Mutational analysis of a minibinder against tail fiber assembly protein p37

The starting design was a 73-residue helical minibinder, modelled against a largely helical stretch of tail fiber assembly protein p37 from Enterobacteriaceae.

Target sequence: MVKRIYTADEQQQQAESQKVALLSEAESVIQPLERAVRLNMAMDEERTRLESWERYSVLVSRVDTANPEWPQKPE

Starting design: SLLMIRIIIETIINLSKKNPKLHKEAKKLYKKVEKRGASRKDRKALRKLIKKLAKKMNVPPNLIQLLRSGLAS

Computed backbone of the complex, before any changes:
Amino acid sequence: MVKRIYTADEQQQQAESQKVALLSEAESVIQPLERAVRLNMAMDEERTRLESWERYSVLVSRVDTANPEWPQKPE
Amino acid sequence: SLLMIRIIIETIINLSKKNPKLHKEAKKLYKKVEKRGASRKDRKALRKLIKKLAKKMNVPPNLIQLLRSGLAS
């Protein structure tokens, strides 16, 4: 449906949903990488990936849902 | 995580603007969590707040489920 028009409230609710969903995804990526780092079992690539996803999660957390600008997802 | 808890409460604040009692309750919880982190009591209060949001505001069910899932993890 290419013709649907969303109200400002609906647009903000969509952005709120996206924000929570993206943070949940980031948590699922971060948790095993954090575990590997904490156990000193992480490869260099895993440490780099962890940093990228942590930066991404911080940027997502700061998105203004009234005027969203989404950061680029890592990898 | 504490970041997820903060975002859940912020989301409730944004979704509750037209219900002053709920909006004030959410803001108060946010300030508590910001100062001291999210205690077991705060997580319980947040779960109840999500229930109130679902009952009193016209929020899409998928967003309510996202909030509940985020709190449980």
């Amino acid at each position: 449906m290419v013709k649907r028009i969303y109200t400002a409230d609906e647009q903000q609710q969509q952005a709120e949903s996206q924000k929570v969903a993206l943070l949940s995804e980031a948590e699922s990526v971060i948790q095993p990488l954090e575990r590997a780092v904490r156990l000193n079992m992480a490869m260099d690539e895993e440490r780099t990936r962890l940093e990228s996803w942590e930066r991404y999660s911080v940027l997502v957390s700061r998105v203004d849902t009234a005027n969203p600008e989404w950061p680029q997802k890592p990898e | 995580s504490l970041l997820m808890i903060r975002i859940i409460i912020e989301t409730i604040i944004n979704l509750s603007k037209k219900n002053p009692k709920l909006h004030k309750e959410a803001k108060k919880l946010y300030k508590k969590v910001e100062k001291r982190g999210a205690s077991r009591k705060d997580r319980k209060a947040l779960r109840k707040l999500i229930k109130k949001l679902a009952k009193k505001m016209n929020v899409p069910p998928n967003l309510i489920q996202l909030l509940r899932s985020g709190l449980a993890s």

Binder helix 1 lay along the target, with L3, M4 and I7 near target L23, S24 and S61, and T11 and N14 at target E16. A binder loop met target Q13, and L63 and L66 of helix 4 covered target E16, S17 and A21. All structures and binding outcomes described here were computed, with no experimental affinity data behind them. Each step mutated the best design so far, termed the parent, and was compared with it.

1. The first step combined L3E/E10K in helix 1. L3 had rested against target S57 and S61, while E10 only grazed target K19 and S61. With these mutations, the binder was predicted to bind far less strongly. No reliable bound arrangement emerged, and the starting design was retained. Burying a carboxylate or placing lysine near target K19 could each have been costly.

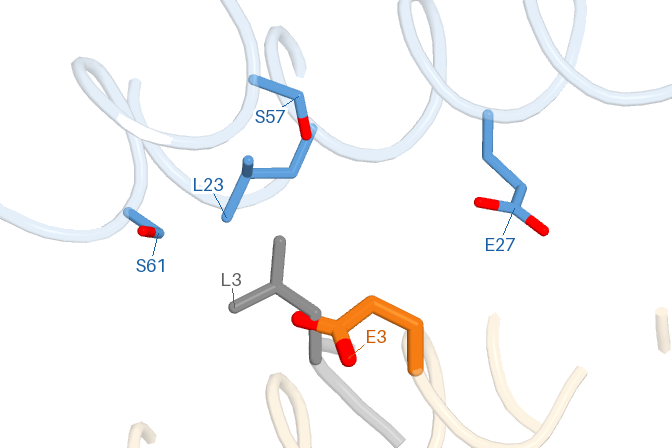
L3E near target L23, E27, S57 and S61, with the old side chain gray, the new one orange and target residues blue, as in all close-ups. Here and below, any dashes link polar atoms that lie close in one sampled model; some don't hold up in repeat predictions, and the text doesn't count them.

2. In N14E/N62R, N14 had been hydrogen-bonded to target E16, and N62 of helix 4 had brushed target S17. Predicted affinity stayed about level, and the parent was unchanged. E14 hydrogen-bonded to target Q12 instead, and R62 remained peripheral. One polar contact may simply have replaced another.

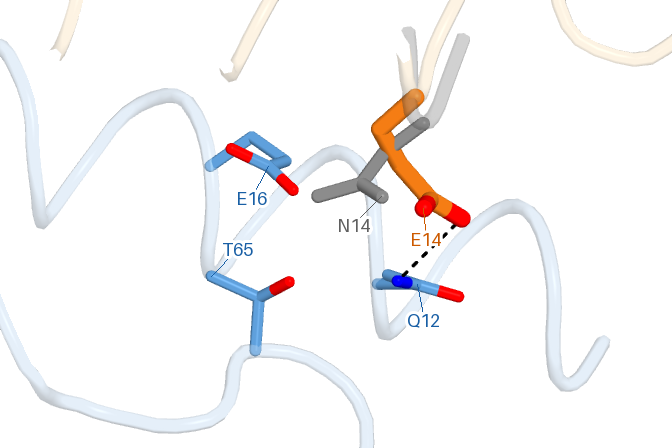
N14E with target Q12, E16 and T65.

3. N14R altered the same neighbour of target E16, this time alone. The mutation was predicted to benefit binding, and the variant became the parent. R14 lay against E16 and formed a salt bridge with it. This pairing apparently outweighed the nearby positive charge of target K19, along with the loss of binder T11's hydrogen bond to E16 and binder I7's contact with K19.

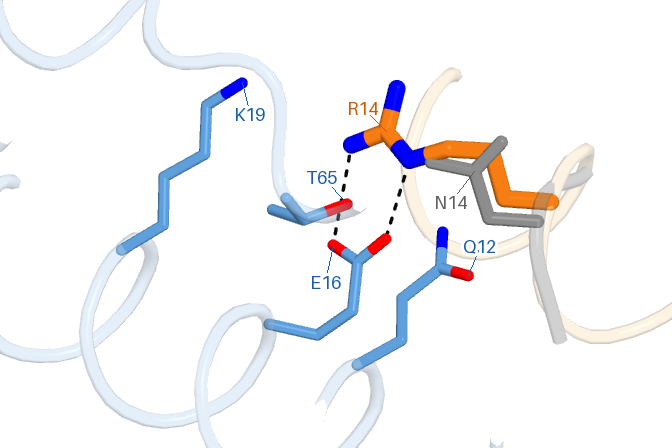
N14R with target Q12, E16, K19 and T65.

4. R14E/L15V replaced the arginine paired with target E16 and a leucine that lightly touched target Q13. In short, the predicted result was much worse, and the pair was discarded. E14 hydrogen-bonded to target Q12 but put a negative charge beside E16, while V15 stayed marginal. Trading attraction for repulsion was the likely cost, although V15 was not tested separately.

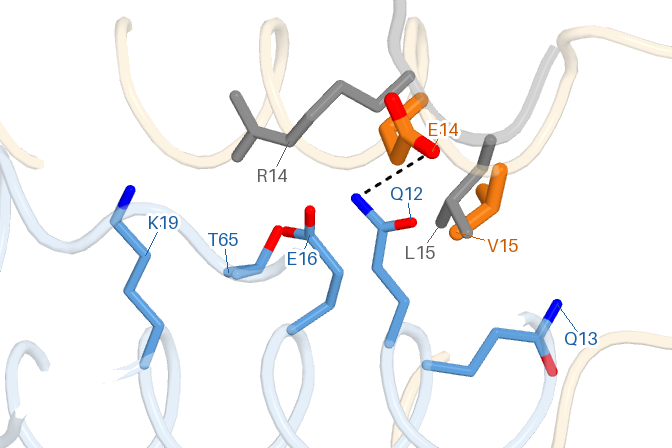
R14E/L15V with target Q12, Q13, E16, K19 and T65.

5. R14K substituted another basic residue for the arginine at target E16. According to the prediction, this variant bound less well than the parent, so R14 stayed. Lysine kept the salt bridge, and binder T11 regained its hydrogen bond, but K14 did not lie closely against E16. Arginine's broad, flat guanidinium group probably supplied contact that charge alone could not.

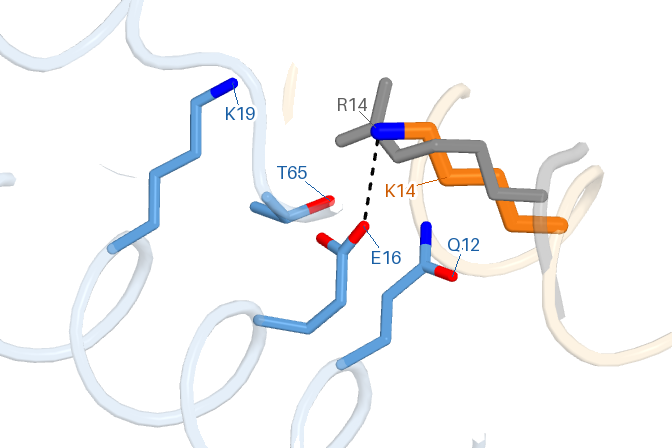
R14K with target Q12, E16, K19 and T65.

6. L3F/P60Q changed the leucine against target S57 and S61 and the loop proline against target Q13. So mutated, the binder was expected to bind more strongly, and both changes joined R14 in the new parent. F3 contacted target L23 and S61. Q60 kept the contact with Q13 and added a backbone hydrogen bond to it, while binder N58 and L63 also engaged Q13. The larger hydrophobic ring and the backbone NH that proline lacks were both plausible contributors, but neither was isolated.

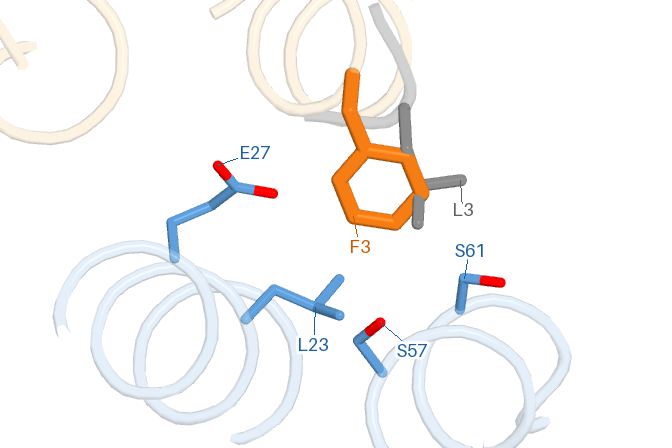
L3F with target L23, E27, S57 and S61.

7. R14G removed the side chain that bridged to target E16. Computed affinity fell, and the mutation was not kept. G14 made no persistent target contact, and binder T11 also lost its hold on E16. The missing salt bridge probably mattered, as might glycine's low helix propensity.

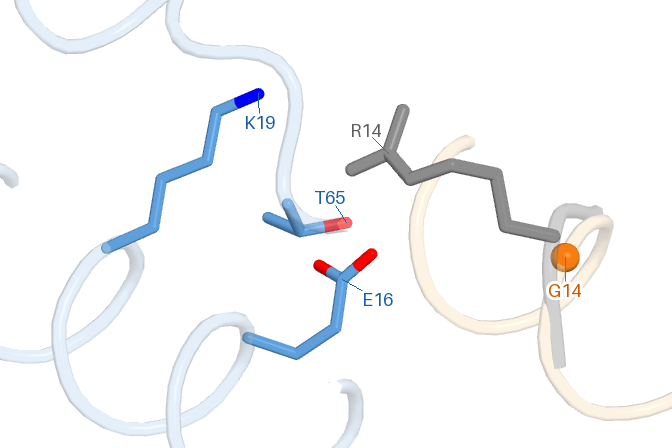
R14G with target E16, K19 and T65.

8. In S1L/V59R, the terminal S1 had hydrogen-bonded to target E27, and loop residue V59 had skimmed target Q13. The pair was predicted to be highly detrimental and was dropped. L1 only grazed target E27 and Q31, and R59 found no stable partner. Binder L15, N58 and Q60 all lost interactions with Q13, suggesting a disturbed loop, although the lost hydrogen bond to E27 may also have counted.

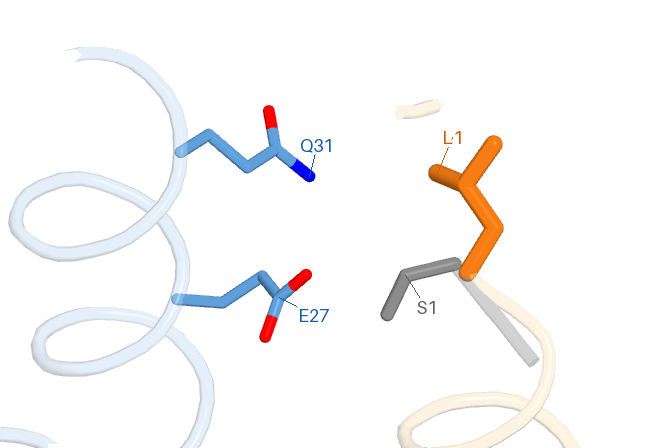
S1L with target E27 and Q31.

9. T11Y/Q60D replaced the threonine against target E16 and the glutamine at target Q13. The computed verdict was far worse, and the parent stood. The complex could not be modelled with confidence, so any explanation was tentative: tyrosine may have been too bulky, or aspartate unsuited to this acidic part of the target.

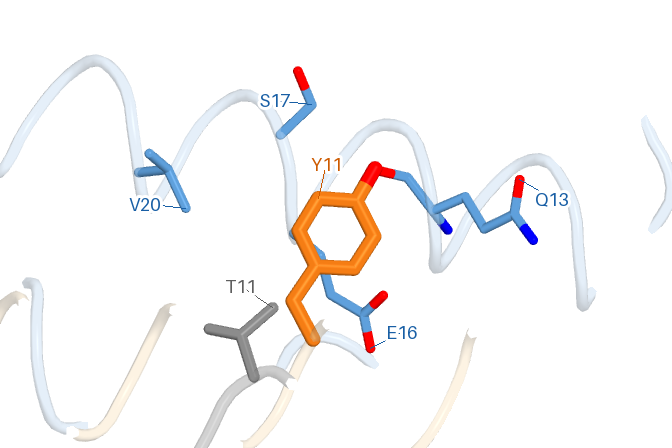
T11Y with target Q13, E16, S17 and V20.

10. M4E/Q60V mutated the methionine spanning target L23, S24 and E27, together with the glutamine at target Q13. The prediction placed this variant far below the parent, and it was set aside. E4 only brushed S24, and binder S1 and F3 lost contacts with target E27 and S61, respectively. V60 kept the backbone hydrogen bond but not the close packing. Glutamate plausibly suited neither hydrophobic L23 nor acidic E27, though the two mutations' effects could not be separated.

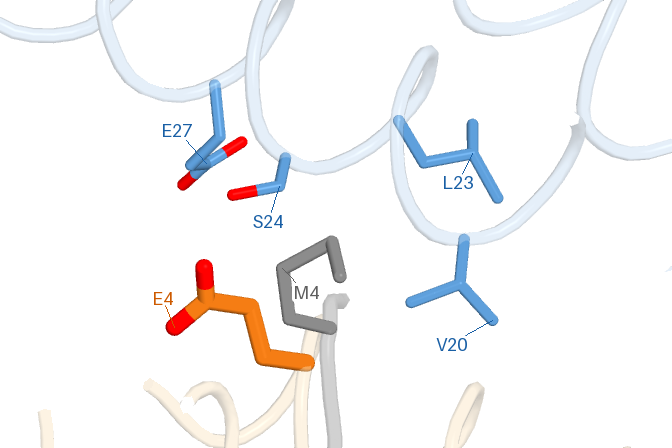
M4E with target V20, L23, S24 and E27.

11. L63D changed the helix 4 leucine seated among target Q13, E16 and S17. With aspartate there, the binder was expected to bind much more weakly, and L63 was retained. No dependable binding geometry was obtained. The mutation presumably removed hydrophobic bulk while bringing a negative charge close to E16.

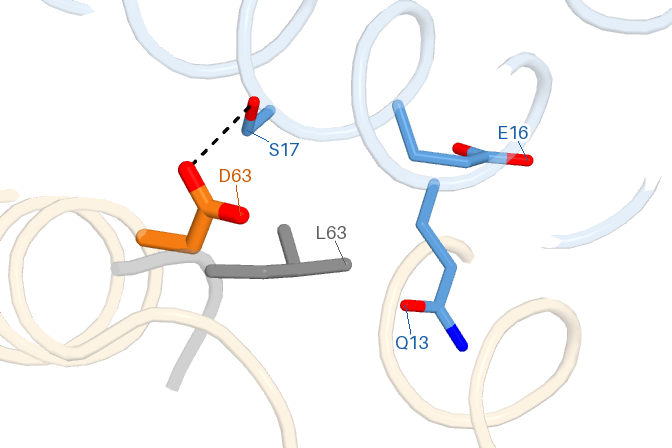
L63D with target Q13, E16 and S17.

12. L63V placed a smaller hydrophobic residue at the same site among target Q13, E16 and S17. Predicted affinity dropped sharply, leaving the parent in place. V63 reached only Q13, and binder F3, M4 and L15 each lost a contact. Hydrophobicity alone therefore seemed insufficient, and leucine's length and shape probably helped seat the whole binder.

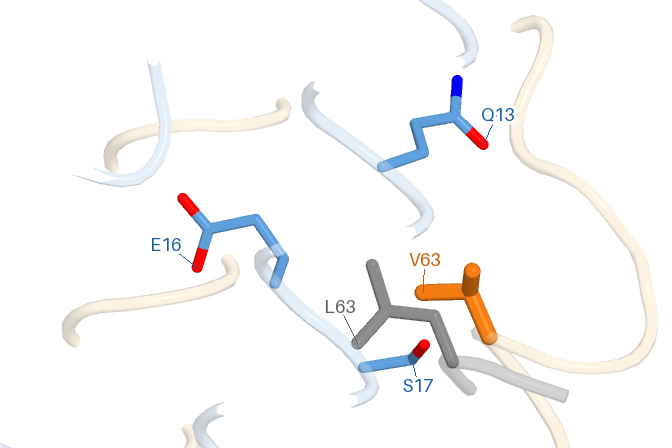
L63V with target Q13, E16 and S17.

13. L66M replaced the helix 4 leucine covering target S17, V20 and A21. The modelled effect on binding was detrimental, so L66 was kept. Methionine touched the same residues, though binder F3 lost contact with target S61. The local contacts did not explain the decline.

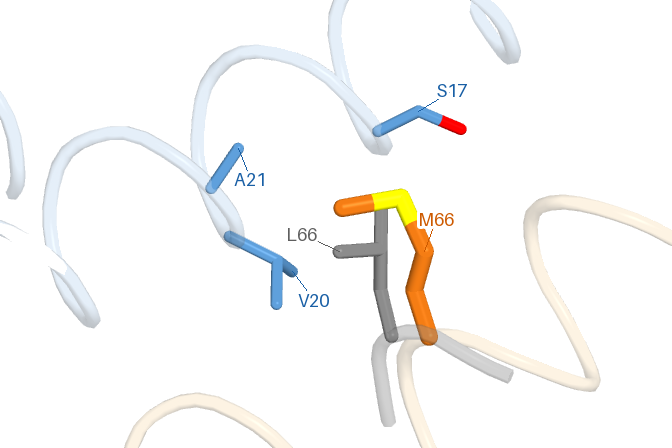
L66M with target S17, V20 and A21.

14. S1A/T11K exchanged the serine hydrogen-bonded to target E27 and the threonine against target E16. The predicted outcome was, in brief, far worse, and neither mutation was adopted. The binder could not be placed reliably. Alanine lacked serine's hydroxyl, and lysine may have been crowded, or repelled by target K19 and binder R14.

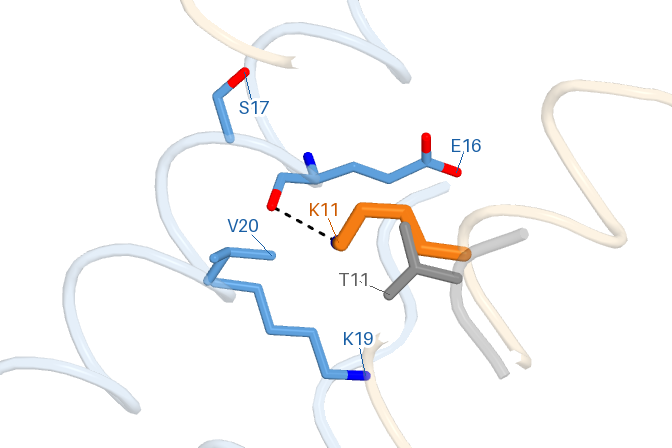
T11K with target E16, S17, K19 and V20.

15. R14Y put an aromatic residue in place of the arginine paired with target E16. By the prediction, the variant bound worse than the parent, and it was not pursued. Y14 lay against target Q12 and E16 and hydrogen-bonded to target D9 and Q12. These interactions apparently did not compensate for the salt bridge.

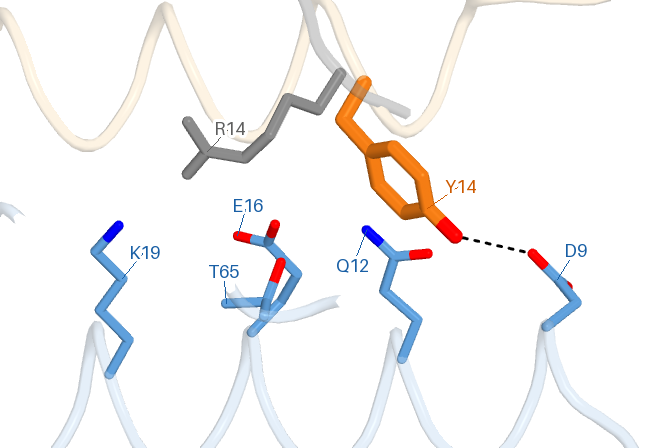
R14Y with target D9, Q12, E16, K19 and T65.

16. M4K/L66H altered the methionine on target L23, S24 and E27 and the leucine on target S17, V20 and A21. The doubly mutated binder was predicted to bind less strongly, and the parent was retained. K4 formed a salt bridge with E27, but both it and binder F3 lost contact with L23. H66 hydrogen-bonded to S17 and still covered V20 and A21. The polar gains may not have repaid the uncovering of L23, though neither mutation was assessed alone.

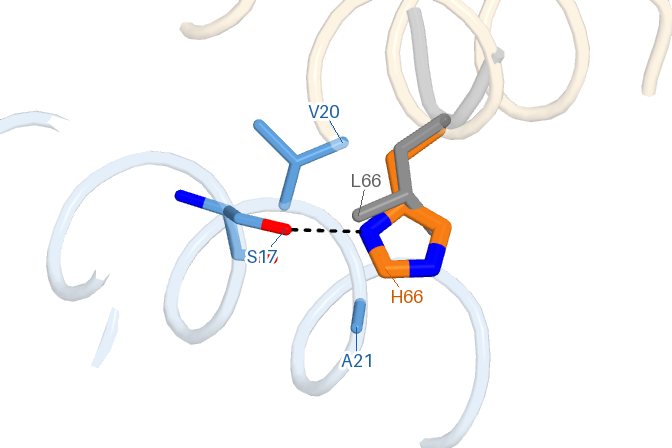
L66H with target S17, V20 and A21.

The best design overall was that of step 6, carrying L3F/N14R/P60Q. It was predicted to bind far better than the starting design, with a confidently modelled interface.

Final design: SLFMIRIIIETIIRLSKKNPKLHKEAKKLYKKVEKRGASRKDRKALRKLIKKLAKKMNVQPNLIQLLRSGLAS

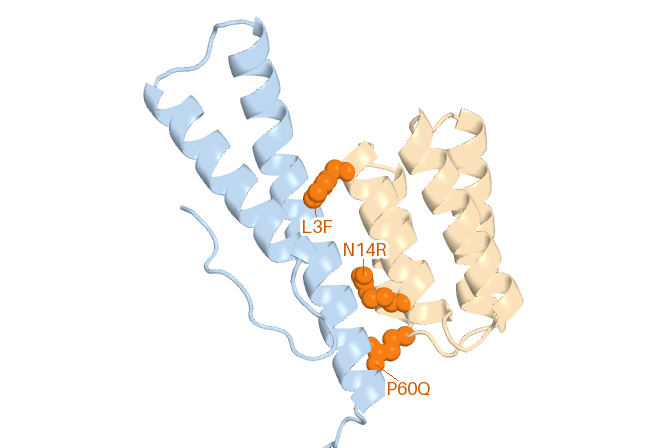
The final complex, with the target pale blue, the binder pale orange and side chains that differ from the start shown as orange spheres.

Taken together, the predictions favored hydrophobic coverage of the target, supported by well-placed polar contacts. The clearest preferences, from single mutations, were for arginine at binder position 14, offering both charge and close contact to target E16, and for leucine at positions 63 and 66, covering the surface from target Q13 to A21. Binder F3, M4 and I7 covered target L23, the loop at N58 and Q60 made backbone hydrogen bonds to target Q13, and S1 hydrogen-bonded to target E27, although none of these residues was varied alone. The predictions argued against shortening L63, placing acidic residues near target E16 at the expense of R14 or L63, and, less certainly because the mutations were paired, introducing charge at positions 3 and 4 or large side chains at position 11.